# Fitting an antibody to the loops of an EthD domain

The target was an EthD domain-containing protein from Sphingobium, possibly a single domain of a longer chain. The binding site lay mostly on loops: an acidic stretch with a methionine in its middle, and a basic patch near the N-terminus. All structures and outcomes here came from computation, and none was measured in an experiment.

Target sequence: MFKIMTLMKRKSGTSMQQLIDYYENTHSALGLKVWKEIGKAPKRYVRRYFRPMTFGTEQEDMGEAPEMPFDVAMELWFDSREDCEEFFRLGSAPPNGDLFAEDERRFLERDRSLMVVLEEHETDLSA

Starting antibody Fv: VH: EVQLQQSGAELVRPGALVKLSCKASGFTDTNSATHWVKQRPEQGLELIGWIRPKKGEIIYDPKFQDKASITADTSSNTAYLQLSSLTSEDTAVYYCARRHENRRVYWGQGTTLTVSS VL: DIKMTQSPSSMSASLGESVTITCKASRDISNRVSWYQQKPWKSPKTLIYYASNLRDGVPSRFSGSGSGQDYSLTISSLESDDTATYYCLQNYESPATFGSGTKLELK

Numbering is sequential along each chain, with no antibody scheme applied. Antibody residues are marked heavy or light, and all others belong to the target. Each variant was compared with the parent sequence, the best design up to that point.

## Heavy-chain loops across the site

The first variant was heavy E57→D / heavy I58→V / heavy V105→P. Heavy E57 had formed a salt bridge with K9, and heavy I58 had paired backbones with G13. Heavy V105 had rested against E60, D61 and M62, with a backbone hydrogen bond to E60. Predicted binding was sharply reduced. No reliable pose emerged. Proline lacks a backbone NH and may have broken the bond to E60, though the other edits could share the blame.

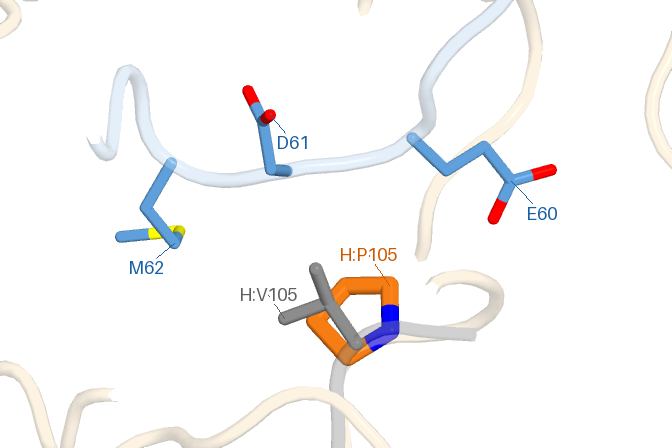
Heavy V105→P beside target E60, D61 and M62, with the old side chain gray, the new one orange and target residues blue. Only one of the repeated predictions is pictured each time, with dashes for its possible hydrogen bonds; only those that persist from model to model count as bonds in the text.

Next came heavy K55→D / heavy R103→K / light R32→K. Heavy K55 had no steady partner, heavy R103 lay against Q59 and paired backbones with E60, and light R32 hydrogen-bonded to T54. The combination was predicted to stabilize the complex greatly, and all three edits entered the parent sequence. Light K32 formed a salt bridge with D61, a plausible gain on so acidic a loop. Heavy K103 only grazed E60, and heavy D55 sat near the like charge of E67, so the edits need not all have helped.

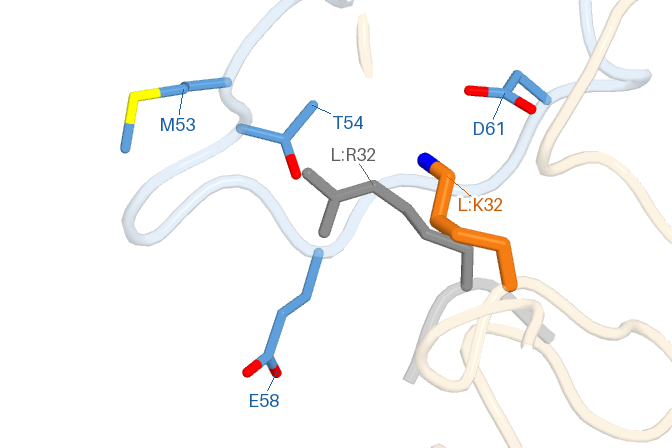
Light R32→K with target M53, T54, E58 and D61.

In heavy W50→H / heavy E57→D, the tryptophan had covered E64 and A65, while the glutamate by now bridged both K9 and R10. This pair was predicted to be damaging. Heavy D57 kept both salt bridges, and heavy H50 still touched E64 and hydrogen-bonded to the A65 backbone. However, heavy I58 and heavy Y60 lost their backbone bonds to G13. A shorter acid or smaller ring may have shifted CDR-H2 out of register.

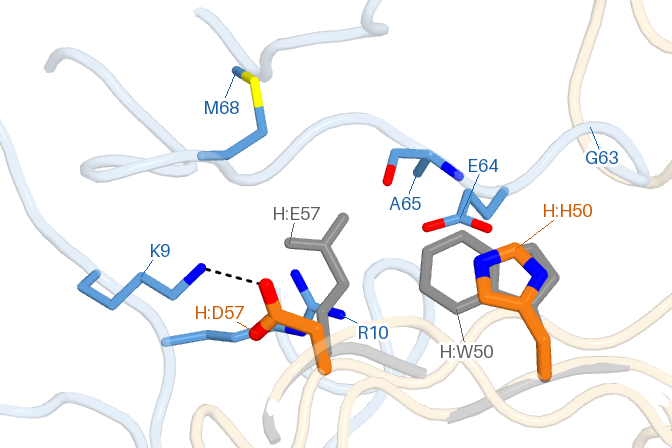
Heavy W50→H / heavy E57→D with target K9, R10, E64 and A65, the old binder overlaid on the new pose.

## The center of the site and its rim

Heavy H35→F / light R55→K altered a histidine lying against M62 and E64 and an arginine salt-bridged to E60. Predicted binding was improved, and both edits were carried forward. Heavy F35 covered G63 as well as M62 and E64, and light K55 kept the salt bridge while also packing against E60. Nearby, heavy R52 gained a salt bridge to E64, and heavy K54 one to E67. A nonpolar ring probably suited the methionine and the exposed glycine backbone, although either edit could have driven the gain.

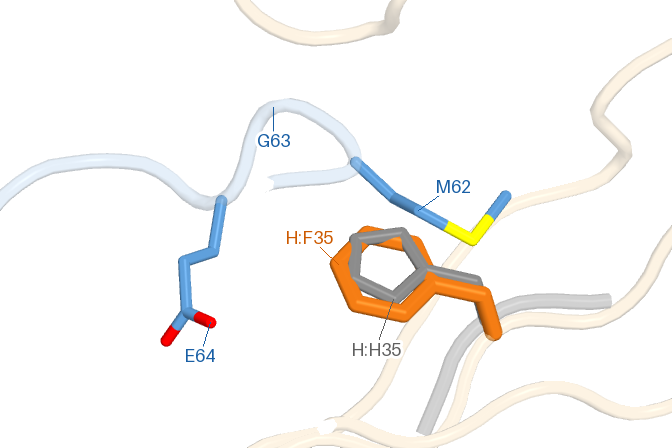
Heavy H35→F with target M62, G63 and E64.

Heavy E57→T / heavy R104→K replaced the acid that held K9 and R10, along with an arginine that only brushed E60. The variant was predicted to destabilize the complex severely. Heavy K104 stayed as peripheral as its predecessor, but heavy T57 found no steady partner, and the backbone bonds to G13 disappeared. Losing the negative charge beside the basic patch was the likelier cause.

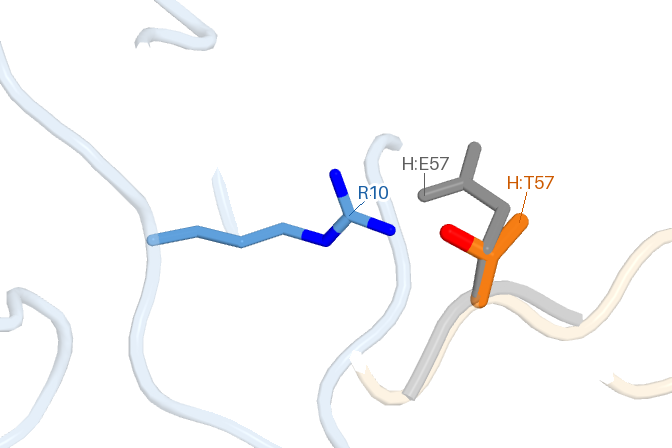
Heavy E57→T near target R10, the old binder overlaid on the new pose.

Heavy I59→A / light E93→K changed residues with only faint contacts: the isoleucine to R10, G13, T14 and A65, and the glutamate to Q17 and R51. Predicted binding fell steeply. Heavy A59 made no lasting contact, light K93 merely grazed F55, and the G13 backbone bonds were again lost. The isoleucine may have braced its neighbors, or a lysine may have been unwelcome near R51.

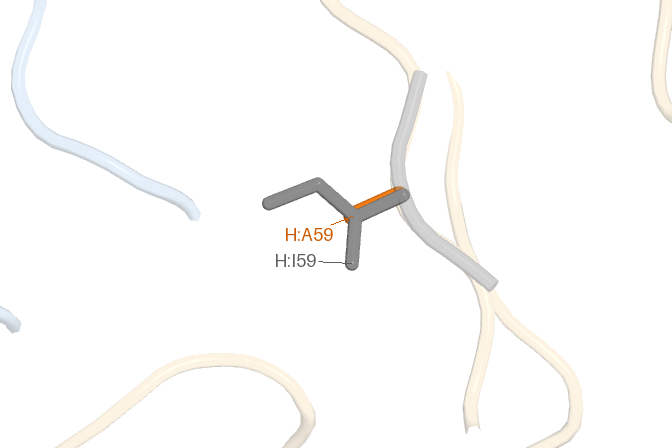
Heavy I59→A, the old binder overlaid on the new pose, with no target residue close enough to draw.

## Around target M62, G63 and E64

In heavy F35→R / heavy W50→R / heavy D55→Y, the two original aromatic rings had together covered M62 through A65, and the aspartate had sat near E67. The edits were predicted to be highly damaging. The model could not place this antibody with confidence. Arginine might seem a match for an acidic loop, but here it probably put charge where flat, nonpolar surface fitted better.

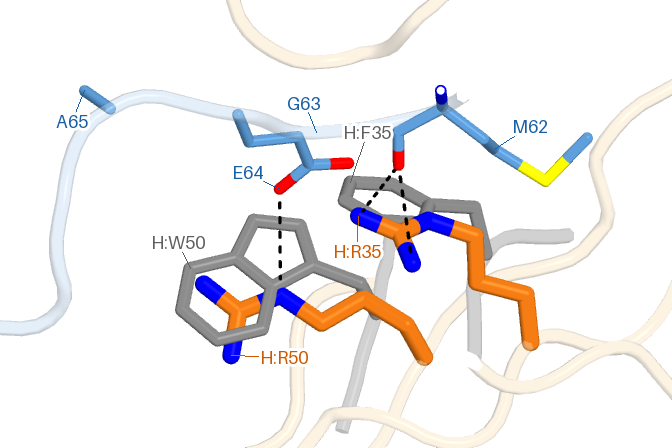
Heavy F35→R / heavy W50→R with target M62, G63, E64 and A65.

Heavy F35→A / heavy K103→S / heavy R104→S shortened three side chains. The phenylalanine had covered M62 through E64, the lysine had leaned on Q59 and paired backbones with E60, and the arginine had skimmed E60. A large drop in predicted binding followed. With no dependable pose to inspect, a gap beside M62 and the loss of positive charge were both plausible explanations.

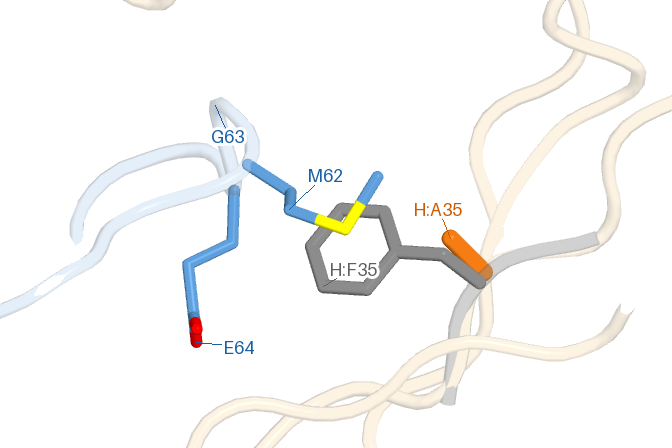
Heavy F35→A with target M62, G63 and E64, the variant overlaid on the parent's pose.

Heavy R52→W / light N91→R enlarged residues on both sides of the loop. Heavy R52 had bridged E64 and bonded to the A65 backbone, while light N91 had bonded to the D61 backbone and touched D61 and M62. The complex was predicted to be strongly destabilized. Its pose was uncertain, but tryptophan could not have kept the salt bridge, and arginine may have crowded the loop.

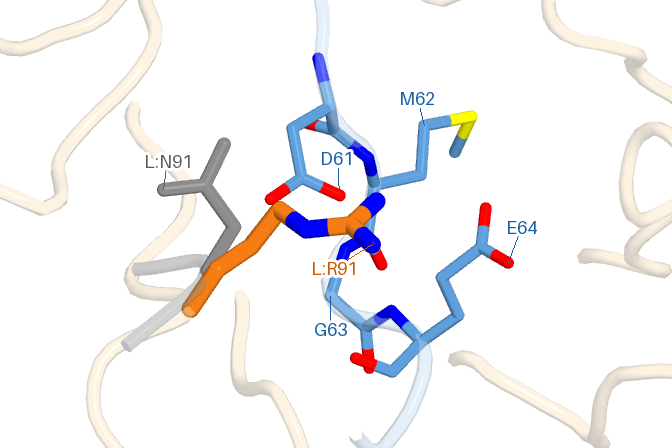
Light N91→R with target D61, M62, G63 and E64, the variant overlaid on the parent's pose.

Heavy R52→S / light Y50→H exchanged that same arginine, partner to E64 and A65, and a tyrosine resting on G56 and T57. Predicted binding was again much reduced. No convincing pose was found. Serine lacked the charge and reach to pair with E64, though the smaller light-chain ring may also have mattered.

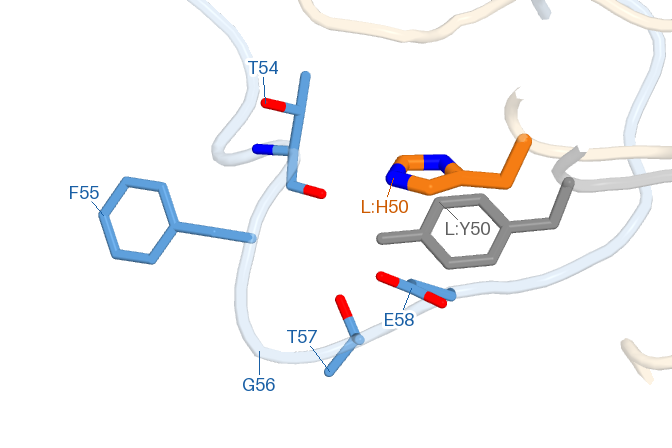
Light Y50→H with target T54 through E58.

Heavy F35→D / heavy R52→K / heavy D55→V involved the ring over M62 through E64, the arginine holding E64 and A65, and the acid near E67. The set was predicted to be very damaging. Heavy D35 touched M62 and hydrogen-bonded to the G63 backbone. Heavy K52 kept the E64 salt bridge but not the A65 bond, heavy V55 had no steady contact, and heavy K54 lost E67. An acid inserted against an already acidic loop probably cost more than its hydrogen bond returned.

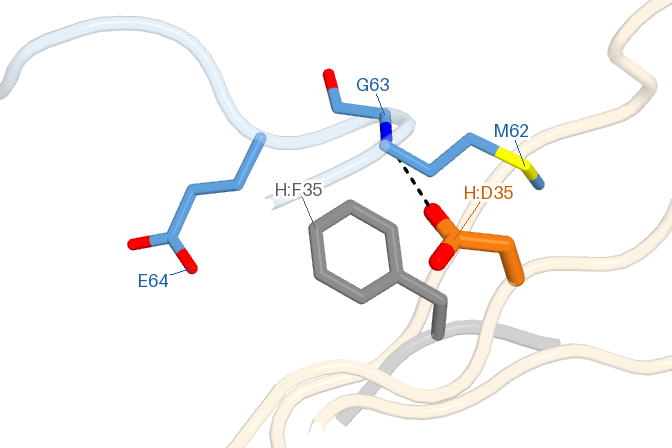
Heavy F35→D with target M62, G63 and E64.

Heavy F35→H / heavy K103→R restored two starting residues, replacing the phenylalanine on M62 through E64 and the lysine beside Q59 and E60. Here predicted binding was reduced. Heavy H35 kept M62 and E64 but missed G63, and heavy R103 made only glancing contacts. Light N91 also lost touch with M62, and light S94 lost its bond to the G63 backbone. This fitted a preference for phenylalanine at heavy 35, without isolating it.

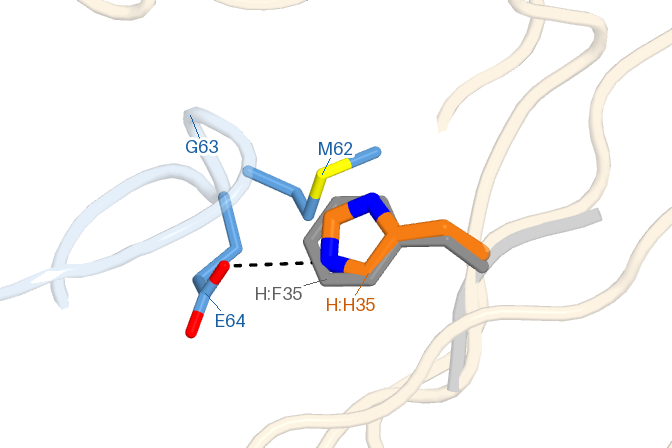
Heavy F35→H with target M62, G63 and E64.

## The light-chain tyrosines and their neighbors

Heavy V105→A / light Y50→F trimmed a valine that packed against E60 and M62 and bonded through its backbone to E60, plus the tyrosine on G56 and T57. These modest edits were predicted to destabilize the complex greatly. No trustworthy pose remained. Alanine may have left a cavity by M62, while the earlier contacts offered no clear role for the tyrosine hydroxyl.

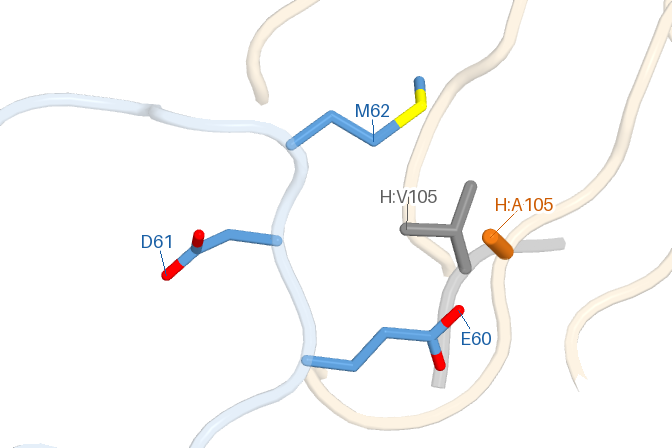
Heavy V105→A with target E60, D61 and M62.

For heavy F35→I / light Y49→H / light N91→V, the old residues had touched M62 through E64, E58 through E60, and D61 and M62, respectively. Predicted binding dropped a long way. Heavy I35 reached only M62, light H49 lost Q59, and light V91 packed along D61 through G63 without the asparagine's hydrogen bond. The salt bridge from heavy R52 to E64 also vanished. Nonpolar bulk alone apparently could not replace broad rings and a well-placed amide.

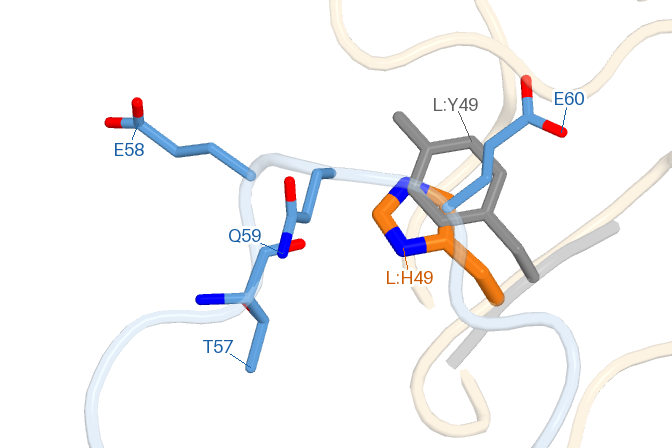
Light Y49→H with target T57, E58, Q59 and E60.

Heavy D55→N / heavy I59→V / light Y50→R neutralized the acid near E67, shortened the isoleucine that brushed the R10 loop, and replaced the ring on G56 and T57. The result was predicted to be severely damaging. The pose was too uncertain to show why. Any relief of repulsion from E67 may have been outweighed by poorer packing at the other positions.

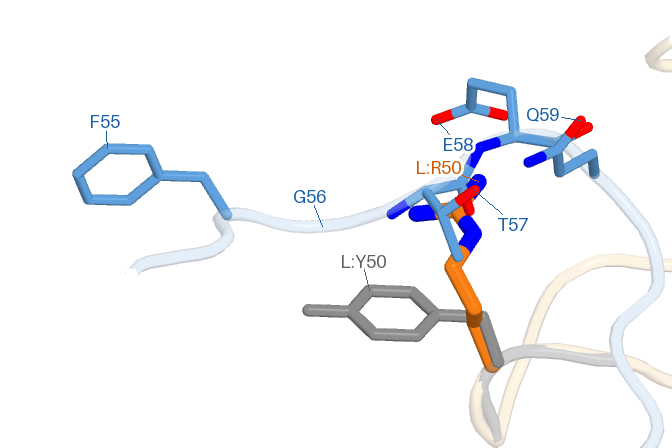
Light Y50→R with target F55 through Q59, the variant overlaid on the parent's pose.

## What the target asks of a binder

The best design carried heavy H35→F / heavy K55→D / heavy R103→K / light R32→K / light R55→K. Its predicted binding was greatly improved over the start, and its modelled interface was moderately confident.

Final sequence: VH: EVQLQQSGAELVRPGALVKLSCKASGFTDTNSATFWVKQRPEQGLELIGWIRPKDGEIIYDPKFQDKASITADTSSNTAYLQLSSLTSEDTAVYYCARRHENKRVYWGQGTTLTVSS VL: DIKMTQSPSSMSASLGESVTITCKASRDISNKVSWYQQKPWKSPKTLIYYASNLKDGVPSRFSGSGSGQDYSLTISSLESDDTATYYCLQNYESPATFGSGTKLELK

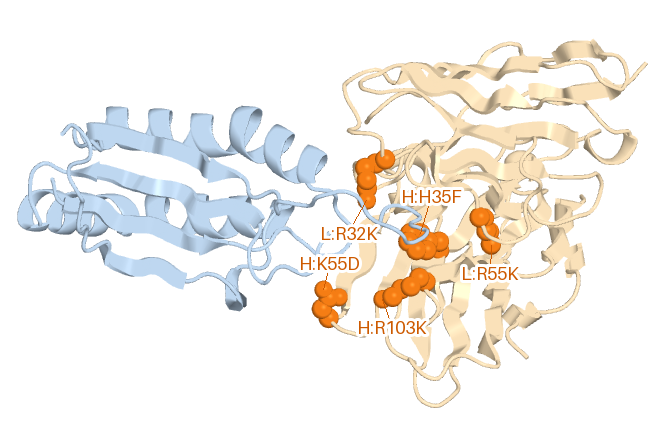
The whole final complex, with the target pale blue, the antibody pale orange and side chains that differ from the start as orange spheres.

Because edits always came in groups, the preferences at single positions remain inferences. The predictions favored a largely nonpolar pocket for M62, lined by heavy F35, A97, V105 and W107 and light L89. They also favored broad aromatic rings along the loop, with heavy W50 over E64 and A65, and light Y49 and Y50 spanning G56 through E60. The small amide of light N91 suited the D61 backbone.

Around that core, the predictions favored complementary charges: heavy R52 and R99 for E64, light K55 for E60, heavy K54 for E67, and a glutamate at heavy 57 for K9 and R10. Backbone bonds from heavy I58 and Y60 to G13, and from heavy K103 and V105 to E60, completed the fit.

The changes to avoid, by these predictions, were charged or smaller residues at heavy 35, replacements for the other aromatic rings, loss of charge at heavy 52 or 57, and trimming of heavy I59 or V105.